# Designing an antibody against Mediator subunit 20

This site on Mediator subunit 20 (mdt-20) from Caenorhabditis briggsae mixes nonpolar side chains with basic helical residues and polar loops. An antibody Fv must cover that surface while compensating any polar group it strips of water. All structures and binding effects described here are computed, not measured.

Target: MGVSWVFEAEQTAKSVERILEGIGAELMGQFQVDVIPYNPATPSTDYATNIVMHHSKCPQSTFSICPKTDFRVSPKAVCDRGFDLILGKLAGGLVIDNAGKIEINGNEYNIHSDWTVRVGTATQGTTVKGVVVEVEYDPTVIIVQCREMMAEFIKQVFNKYHETQPEIFKITEKPERYSTLDTMWQYLQIAAKLRKKT

Starting Fv: VH: EVQLVQSGAEVKKPGATVKISCKVSGYTFTDYYMNWVQQAPGKGLEWMGWINPNSGETDVAEKFQGRVTITADTSTDTAYMELSSLRSEDTAVYYCARDHPYWGEYFDYWGQGTTVTVSS VL: DIQMTQSPSSLSASVGDRVTITCKASQSISSYVDWYQQKPGKAPKLLIYAASSLQSGVPSRFSGSGSGTDFTFTISSLQPEDIATYYCQQSYSTPYTFGGGTKVEIK

The predicted pose of the binder on its target:
């Protein structure tokens, strides 16, 4: 688990993959991320929407975030996959919004063992909403140690997008450690924007 | 108790600028989006735009682009909407309304409204 | 832009009557519809969000239903304090758009 920079690409998934193949990236397999809204069901609740997410690199985990404007103050949890069964059976205070679900499916590439690049197409139902790229630097969980190098990598590989820096990278105050929840926050923000595209 | 308190009524001439304030209390200002909504006399509601008070990011409806500036001052927990080059058809009540970021976008709390009258 | 067509534009009913207001979206918007009440001289008040979820503190005589393009707002038993204009709003995509409103009056 390393530091990830997730961004929306303007090119097709095939165009991005062609760039990666051109620099010698090795195809490692497929990946999937899903972003699933759950809305409060009860008339008297103060609950906000919960965003339940999965990432194929963490096959044993279910992520839940109740988003505020800032990640650090947003209620969040990492659960095992048994949580998915509980959501499906105990309709509790939350109702799944299947129509609002965003799925990102694509391919994972490795470059020089330290870099993993995931290229996926985001869909809502059968509608293509855009292309999402995740660039992960595996050797560290400390943002300040890699953010300039990650920007240079993105610039050298894609010749753009190095200015799409995630909000978590812009903080002058260092987070204790980068975690998979920080990656999932980036996917949440992008999925929210893509959902609103027509 | 969540409260959104707007500045008082304004009378302006065509071509002038108005800046309306919306001061919040009872919640963390930077945790929620703030929206601005126009309602012309006897008419319905029209969304103008939003601001993320934490980042300063805004989105403005195309109808108002170039004339509307939405800002936030986190030191005073106050959002602002500035409308320039006023026309008579800008005579309206203007509301601020709190919104949830990313998903669940509904306006759960509103300011009391600010009447702006544009007349020659 | 997503257009919200609300009907009727006005209605008049007796205390205790069931009142039904409809909104139709120009494209599918899932359940991203909210309903607001606005009394004369007052700011709008949220009643229903996500098509059918009742906001905290709102009486149970108010309800909403629908998904896709067709949405319904219902007052099961009209009360004198329910005199207001009611608006639907789509929150599916920006620009957010409102229906034209329905003025509800007592006979």
């Amino acid at each position: 688990m390393g530091v990830s920079w997730v961004f929306e690409a303007e090119q097709t998934a095939k165009s991005v993959e062609r760039i990666l193949e051109g620099i010698g990236a090795e195809l490692m397999g497929q990946f999937q991320v899903d972003v699933i809204p759950y809305n409060p069901a009860t008339p008297s609740t103060d609950y906000a929407t919960n965003i339940v997410m999965h990432h194929s690199k963490c096959p044993q985990s279910t992520f839940s975030i109740c988003p505020k404007t800032d990640f650090r103050v947003s209620p969040k949890a990492v659960c095992d996959r048994g949580f998915d069964l509980i959501l499906g059976k105990l309709a509790g205070g939350l109702v799944i919004d299947n129509a609002g679900k965003i799925e990102i499916n694509g391919n994972e590439y490795n470059i020089h063992s330290d870099w993993t690049v995931r290229v996926g197409t985001a869909t809502q139902g059968t509608t293509v909403k855009g292309v999402v790229v995740e660039v992960e630097y595996d050797p560290t969980v400390i943002i300040v140690q890699c953010r300039e190098m990650m920007a240079e990598f993105i610039k050298q590989v894609f010749n753009k997008y190095h200015e799409t820096q995630p909000e978590i990278f812009k903080i002058t105050e260092k987070p204790e450690r980068y975690s998979t929840l920080d990656t999932m926050w980036q996917y949440l923000q992008i999925a929210a924007k893509l959902r609103k595209k027509t | 108790e969540v409260q959104l308190v707007q500045s008082g009524a304004e009378v302006k001439k065509p071509g002038a600028t108005v800046k309306i304030s919306c001061k919040v209390s009872g919640y963390t200002f930077t945790d929620y989006y703030m929206n601005w909504v126009q309602q012309a006399p006897g008419k319905g509601l029209e969304w103008m735009g939003w601001i993320n008070p934490n980042s300063g990011e805004t989105d403005v409806a195309e109808k108002f682009q170039g004339r509307v500036t939405i800002t936030a001052d986190t030191s005073t927990d106050t959002a602002y909407m500035e409308l320039s080059s006023l026309r008579s058809e800008d005579t309206a009540v203007y509301y601020c309304a709190r919104d949830h970021p990313y998903w669940g976008e509904y306006f759960d709390y509103w300011g009391q409204g600010t009447t702006v009258t544009v007349s020659s | 832009d997503i257009q919200m067509t609300q009907s009727p534009s006005s209605l008049s009913a007796s205390v205790g009557d069931r009142v039904t207001i409809t909104c139709k979206a120009s494209q599918s918007i899932s359940s991203y519809v909210d309903w607001y009440q606005q009394k004369p001289g007052k700011a709008p008040k949220l009643l229903i969000y996500a098509a059918s979820s009742l906001q905290s503190g709102v009486p149970s005589r108010f309800s909403g239903s629908g998904s896709g393009t067709d949405f319904t707002f219902t007052i099961s038993s009209l009360q004198p304090e329910d005199i207001a204009t009611y608006y639907c709003q789509q929150s599916y995509s920006t620009p957010y758009t409102f229906g034209g409103g329905t003025k509800v009056e007592i006979k």

Numbering is sequential along each chain, and antibody residues are labelled heavy or light. Initially, heavy Tyr102 and Trp103 lie against the target helix around Ala192, while heavy Glu105 pairs with target Arg195 and Lys196. Each mutant is built on, and compared with, the best design so far, the incumbent.

1. Light Ser56Phe replaces a CDR-L2 serine that grazes target Pro43 and Asp46. Our model estimates that the swap diminishes binding, so serine stays. The ring rests on target Pro43 and Ser44, but heavy Glu105 and light Ser93 stop packing against target Lys196. The local gain may come at the expense of fit elsewhere.

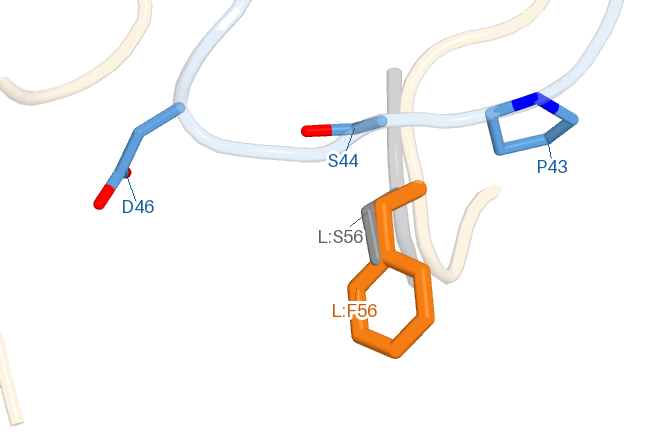
Light Ser56Phe beside target Pro43, Ser44 and Asp46, with the old side chain gray, the new one orange and target residues blue. Only one of the repeated predictions is pictured each time, with dashes for its possible hydrogen bonds; only those that persist from model to model count as bonds in the text.

2. Heavy Val60Tyr + heavy Glu105Asp + light Tyr92Trp alters a framework valine without stable target contact, the glutamate bridging target Arg195 and Lys196, and a CDR-L3 tyrosine that brushes those two, Gln124 and Lys129. The bottom line is improved predicted binding, and all three swaps enter the incumbent. The shorter heavy Asp105 keeps both salt bridges, while light Trp92 lies against target Ala99 and Gln124 and hydrogen-bonds through its backbone to Arg195. Heavy Tyr60 remains off the interface. The larger indole may bury more surface, but no swap can be credited individually.

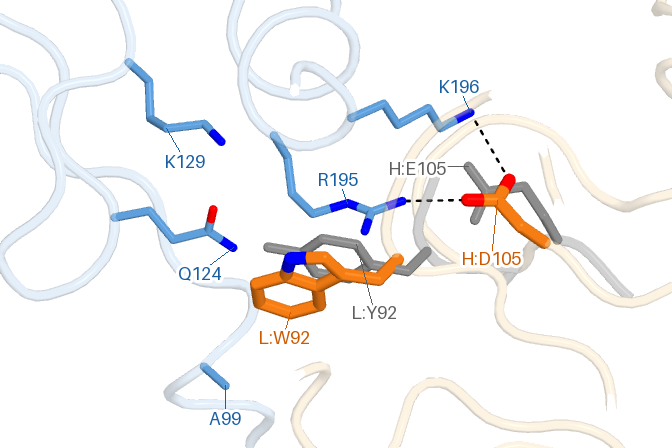
Light Tyr92Trp + heavy Glu105Asp with target Ala99, Gln124, Arg195 and Lys196.

3. Heavy Asn52Asp + heavy Ser55Asp puts two acids into CDR-H2, where the asparagine touches target Thr69 and the serine has no regular partner. Predicted binding is worse than the incumbent's, and neither is kept. Both aspartates form salt bridges with target Lys193, but the antibody shifts, and heavy Thr30 and Asp31 lose their backbone hydrogen bonds to target Thr69. The new ion pairs apparently fail to repay that disruption.

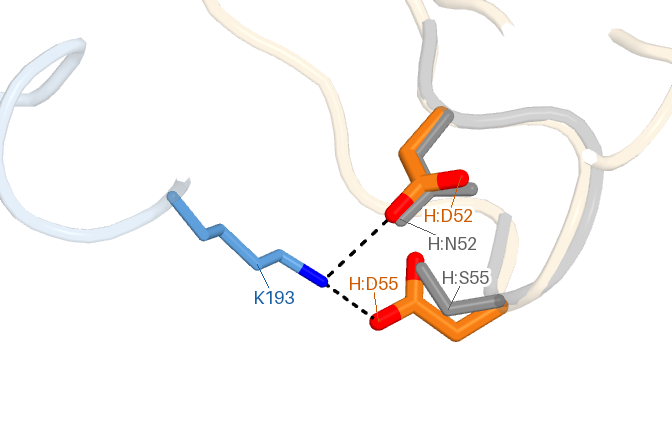
Heavy Asn52Asp + heavy Ser55Asp near target Lys193, with the old binder laid onto the new pose.

4. Heavy His100Arg + heavy Tyr106Trp + light Ser93Asp changes two CDR-H3 residues that skim target Tyr47 and a serine resting on target Lys196. Our model estimates weaker binding, so the incumbent stands. Both new heavy side chains reach target Ala48, and light Asp93 still touches target Lys196. However, light Trp92 leaves target Ala99, and heavy Glu57 sits close to target Glu167. Lost packing and repulsion between these acids could both contribute.

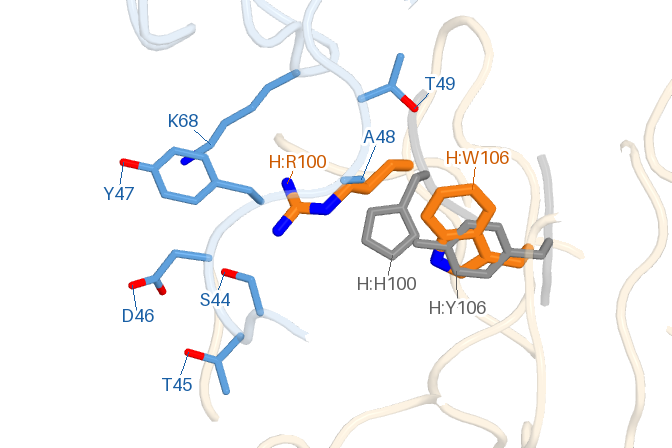
Heavy His100Arg + heavy Tyr106Trp around target Tyr47, Ala48 and Lys68.

5. Heavy Asn52Asp + heavy Asp105Glu + light Trp92Tyr changes the asparagine beside target Thr69 and reverses two earlier swaps, at the acid bridging target Arg195 and Lys196 and the indole on Ala99 and Gln124. The bottom line is poorer predicted binding, and the set is dropped. Heavy Asp52 hydrogen-bonds to target Thr69, light Tyr92 does so to target Lys129, and heavy Glu105 retains both bridges. The cost may lie elsewhere: heavy Asp31 loses its backbone bond to target Thr69, and heavy Glu57 its salt bridge with target Lys193.

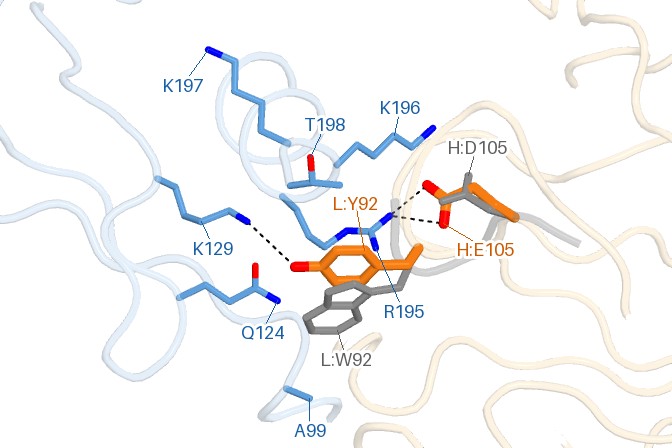
Light Trp92Tyr + heavy Asp105Glu with target Gln124, Lys129, Arg195 and Lys196.

6. Heavy Asn54Arg + heavy Gly104Ser + light Trp92Tyr replaces an asparagine on target Asp70, a glycine just reaching target Thr49, and the same indole. Modelled binding falls below that of the incumbent, which remains. Heavy Arg54 hydrogen-bonds to target Thr69 and heavy Ser104 to target Thr49, but light Tyr92 makes only glancing contacts. Heavy Glu57 again loses target Lys193. These losses may outweigh the new bonds, though the responsible swap is unclear.

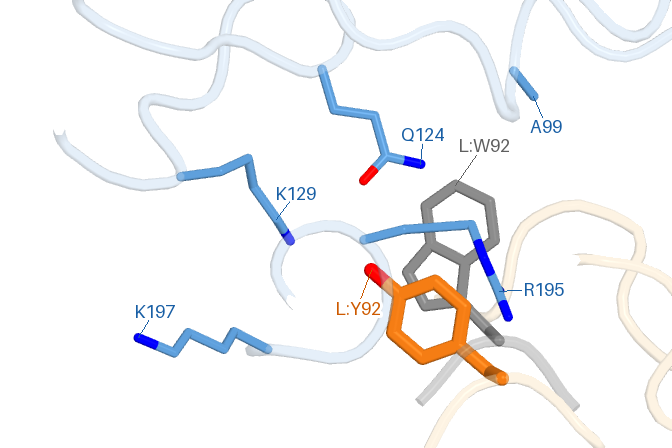
Light Trp92Tyr among target Ala99, Gln124, Lys129, Arg195 and Lys197.

7. Heavy Pro101Tyr + heavy Tyr106Trp + light Trp92Tyr replaces a proline against target Lys68 and Thr69, the tyrosine skimming target Tyr47, and the indole on target Ala99 and Gln124. Our model estimates slightly stronger binding, making this the incumbent. Heavy Tyr101 meets target Lys196 through packing and a backbone hydrogen bond, heavy Trp106 reaches target Pro40, and light Tyr92 keeps the backbone bond to target Arg195. Removing proline's constraint may let CDR-H3 settle differently, but that swap is not isolated, and some packing on target Trp185 and Leu188 is lost.

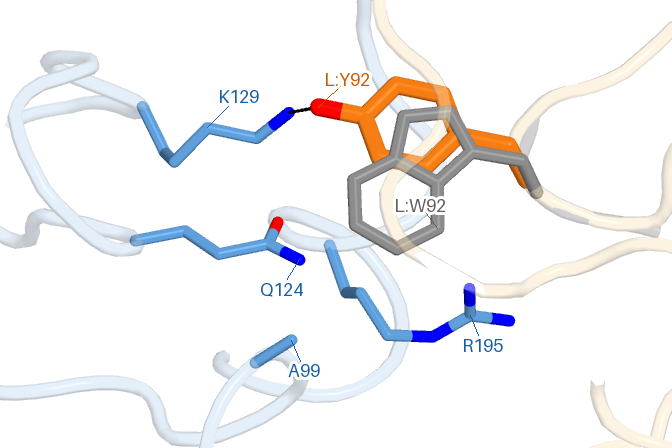
Light Trp92Tyr beside target Ala99, Gln124, Lys129 and Arg195.

8. Heavy Asp31His replaces a CDR-H1 aspartate that lies against target Lys68 and forms a salt bridge with it. The bottom line is far poorer predicted binding, so aspartate stays. Histidine touches target Val73 and makes a backbone hydrogen bond to Thr69, while light Tyr32 comes off target Arg195. A plausible problem is that histidine offers target Lys68 neither an opposite charge nor replacement packing.

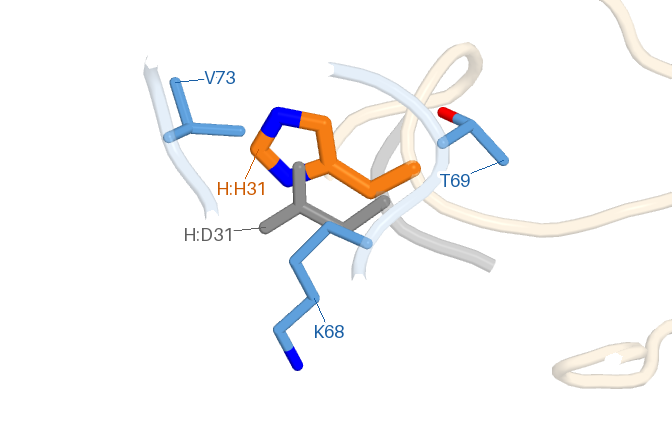
Heavy Asp31His with target Lys68, Thr69 and Val73.

9. Light Ser93Asp, now alone, changes the serine resting on target Lys196. Predicted binding is on par with the incumbent's, and the swap is not adopted. Aspartate touches the lysine without forming a salt bridge, and contacts gained and lost elsewhere seem to cancel. Placing an acid beside a base does not guarantee an ion pair.

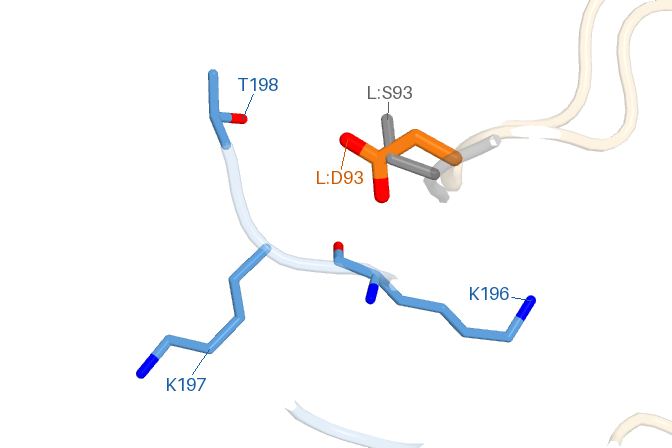
Light Ser93Asp near target Lys196, Lys197 and Thr198.

10. Heavy Ser55Asp revisits the CDR-H2 serine that lacks a stable target contact. Our model estimates essentially unchanged binding, so serine remains. Aspartate finds no lasting partner either, suggesting that its charge stays in water. The bridge to target Lys193 seen in mutant 3 does not recur.

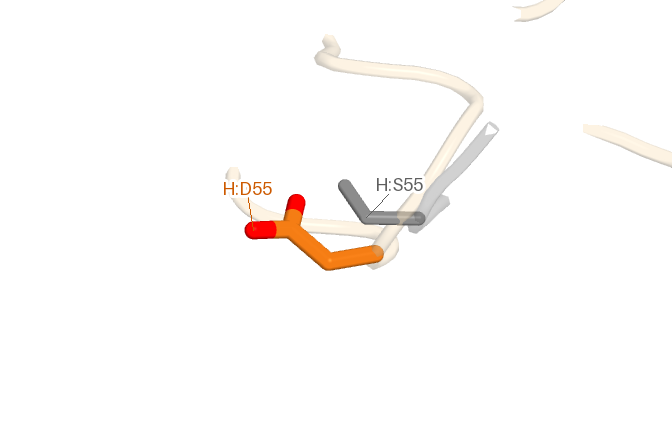
Heavy Ser55Asp, with no target residue close enough to draw.

11. Heavy Asn54Arg replaces an asparagine that now only brushes target Thr69, Asp70 and Glu167. The bottom line is about the same predicted binding, leaving the incumbent in place. Arginine hydrogen-bonds to target Thr69 and lies along Asp70 and Val73. Ordering and partly dehydrating this long, charged side chain may cost as much as those contacts return.

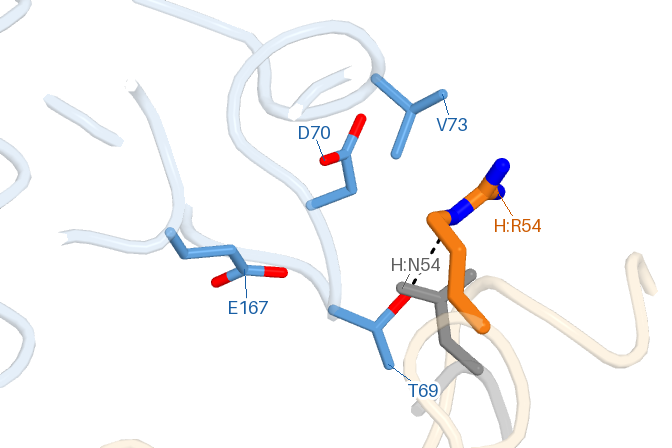
Heavy Asn54Arg with target Thr69, Asp70, Val73 and Glu167.

12. Heavy Gly104Ser adds a small side chain where glycine grazes target Thr49. Predicted binding is better than the incumbent's, and the swap is carried forward. Serine settles against target Tyr47, as does light Tyr49. It may fill a small gap or steady the loop, since serine allows fewer backbone conformations than glycine. Mutant 6 contains this same swap on an earlier incumbent, so a combination can be a poor guide to its parts.

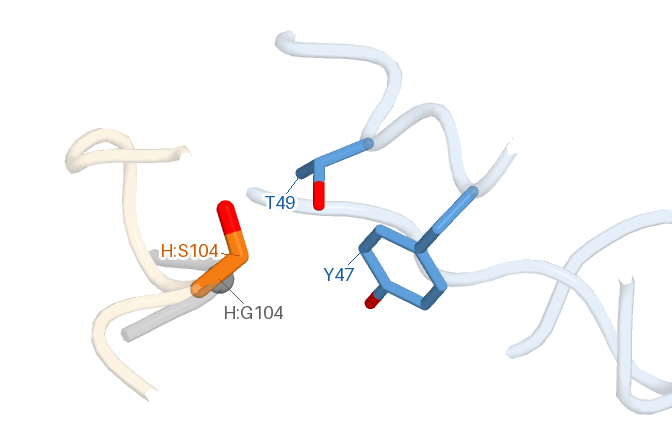
Heavy Gly104Ser beside target Tyr47 and Thr49.

13. Heavy Tyr102Ile replaces a ring that contacts target Pro67, Lys68, Leu188, Gln189 and Ala192 and hydrogen-bonds to Gln189. Our model estimates greatly diminished binding, so tyrosine stays. Isoleucine retains target Pro67, Leu188 and Ala192 but loses Lys68 and Gln189, and heavy Asp31 releases target Lys68 and Thr69. Tyrosine's reach and hydroxyl probably tie the target's loop and helix to the antibody in a way that hydrophobicity alone cannot.

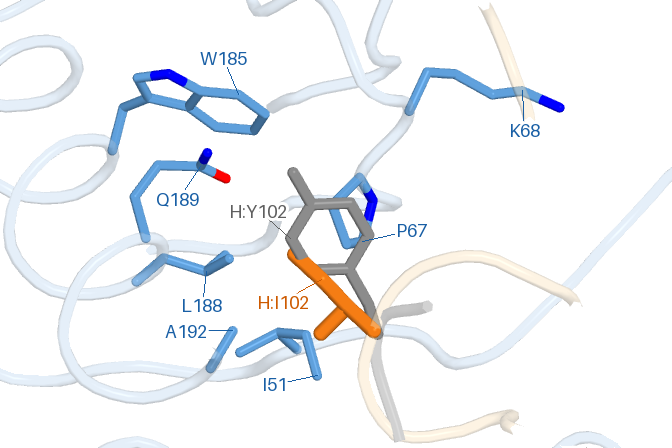
Heavy Tyr102Ile among target Pro67, Lys68, Leu188, Gln189 and Ala192.

14. Heavy Asp31Leu replaces the aspartate that packs and pairs with target Lys68 and shares a backbone hydrogen bond with Thr69. The bottom line is little change in predicted binding, and aspartate is retained. Leucine gives up the salt bridge but preserves the packing and backbone bond, and adds target Val73. Heavy Tyr32 also gains a hydrogen bond to target Lys68. Read alongside histidine, this suggests that contact with that lysine matters more than negative charge.

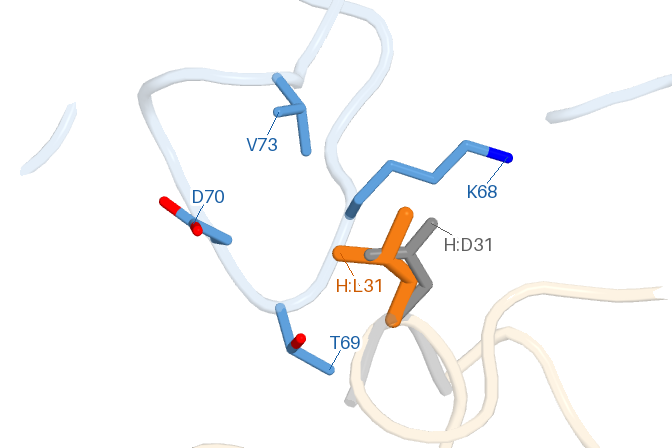
Heavy Asp31Leu with target Lys68, Thr69, Asp70 and Val73.

The best design is mutant 12, predicted to bind far better than the start, with a confidently modelled interface. It carries heavy Val60Tyr + Pro101Tyr + Gly104Ser + Glu105Asp + Tyr106Trp, and its light chain is back to the starting sequence.

Final Fv: VH: EVQLVQSGAEVKKPGATVKISCKVSGYTFTDYYMNWVQQAPGKGLEWMGWINPNSGETDYAEKFQGRVTITADTSTDTAYMELSSLRSEDTAVYYCARDHYYWSDWFDYWGQGTTVTVSS VL: DIQMTQSPSSLSASVGDRVTITCKASQSISSYVDWYQQKPGKAPKLLIYAASSLQSGVPSRFSGSGSGTDFTFTISSLQPEDIATYYCQQSYSTPYTFGGGTKVEIK

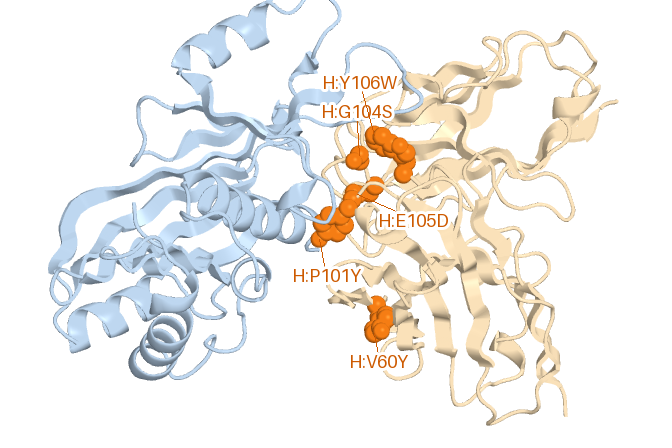
The final complex, with the target pale blue, the binder pale orange and side chains that differ from the start as orange spheres.

The predictions favor an interface centred on CDR-H3. Heavy position 102 prefers tyrosine to isoleucine, spanning target Pro67 to Gln189. Heavy Trp103, never swapped, covers the nonpolar patch of target Val35, Pro37 and Ile51. Serine is preferred to glycine at heavy 104 beside target Tyr47, and either acid at heavy 105 pairs with target Arg195 and Lys196. Heavy Tyr101 and Trp106 add aromatic contact, though their separate contributions are unknown.

Around that core, the predictions favor aspartate or leucine at heavy 31 against target Lys68, intact backbone bonds to target Thr69, and heavy Glu57 paired with target Lys193. They disfavor histidine at heavy 31, phenylalanine at light 56 and aspartates at both heavy 52 and 55. Single added charges at heavy 54, heavy 55 or light 93 bring no predicted gain.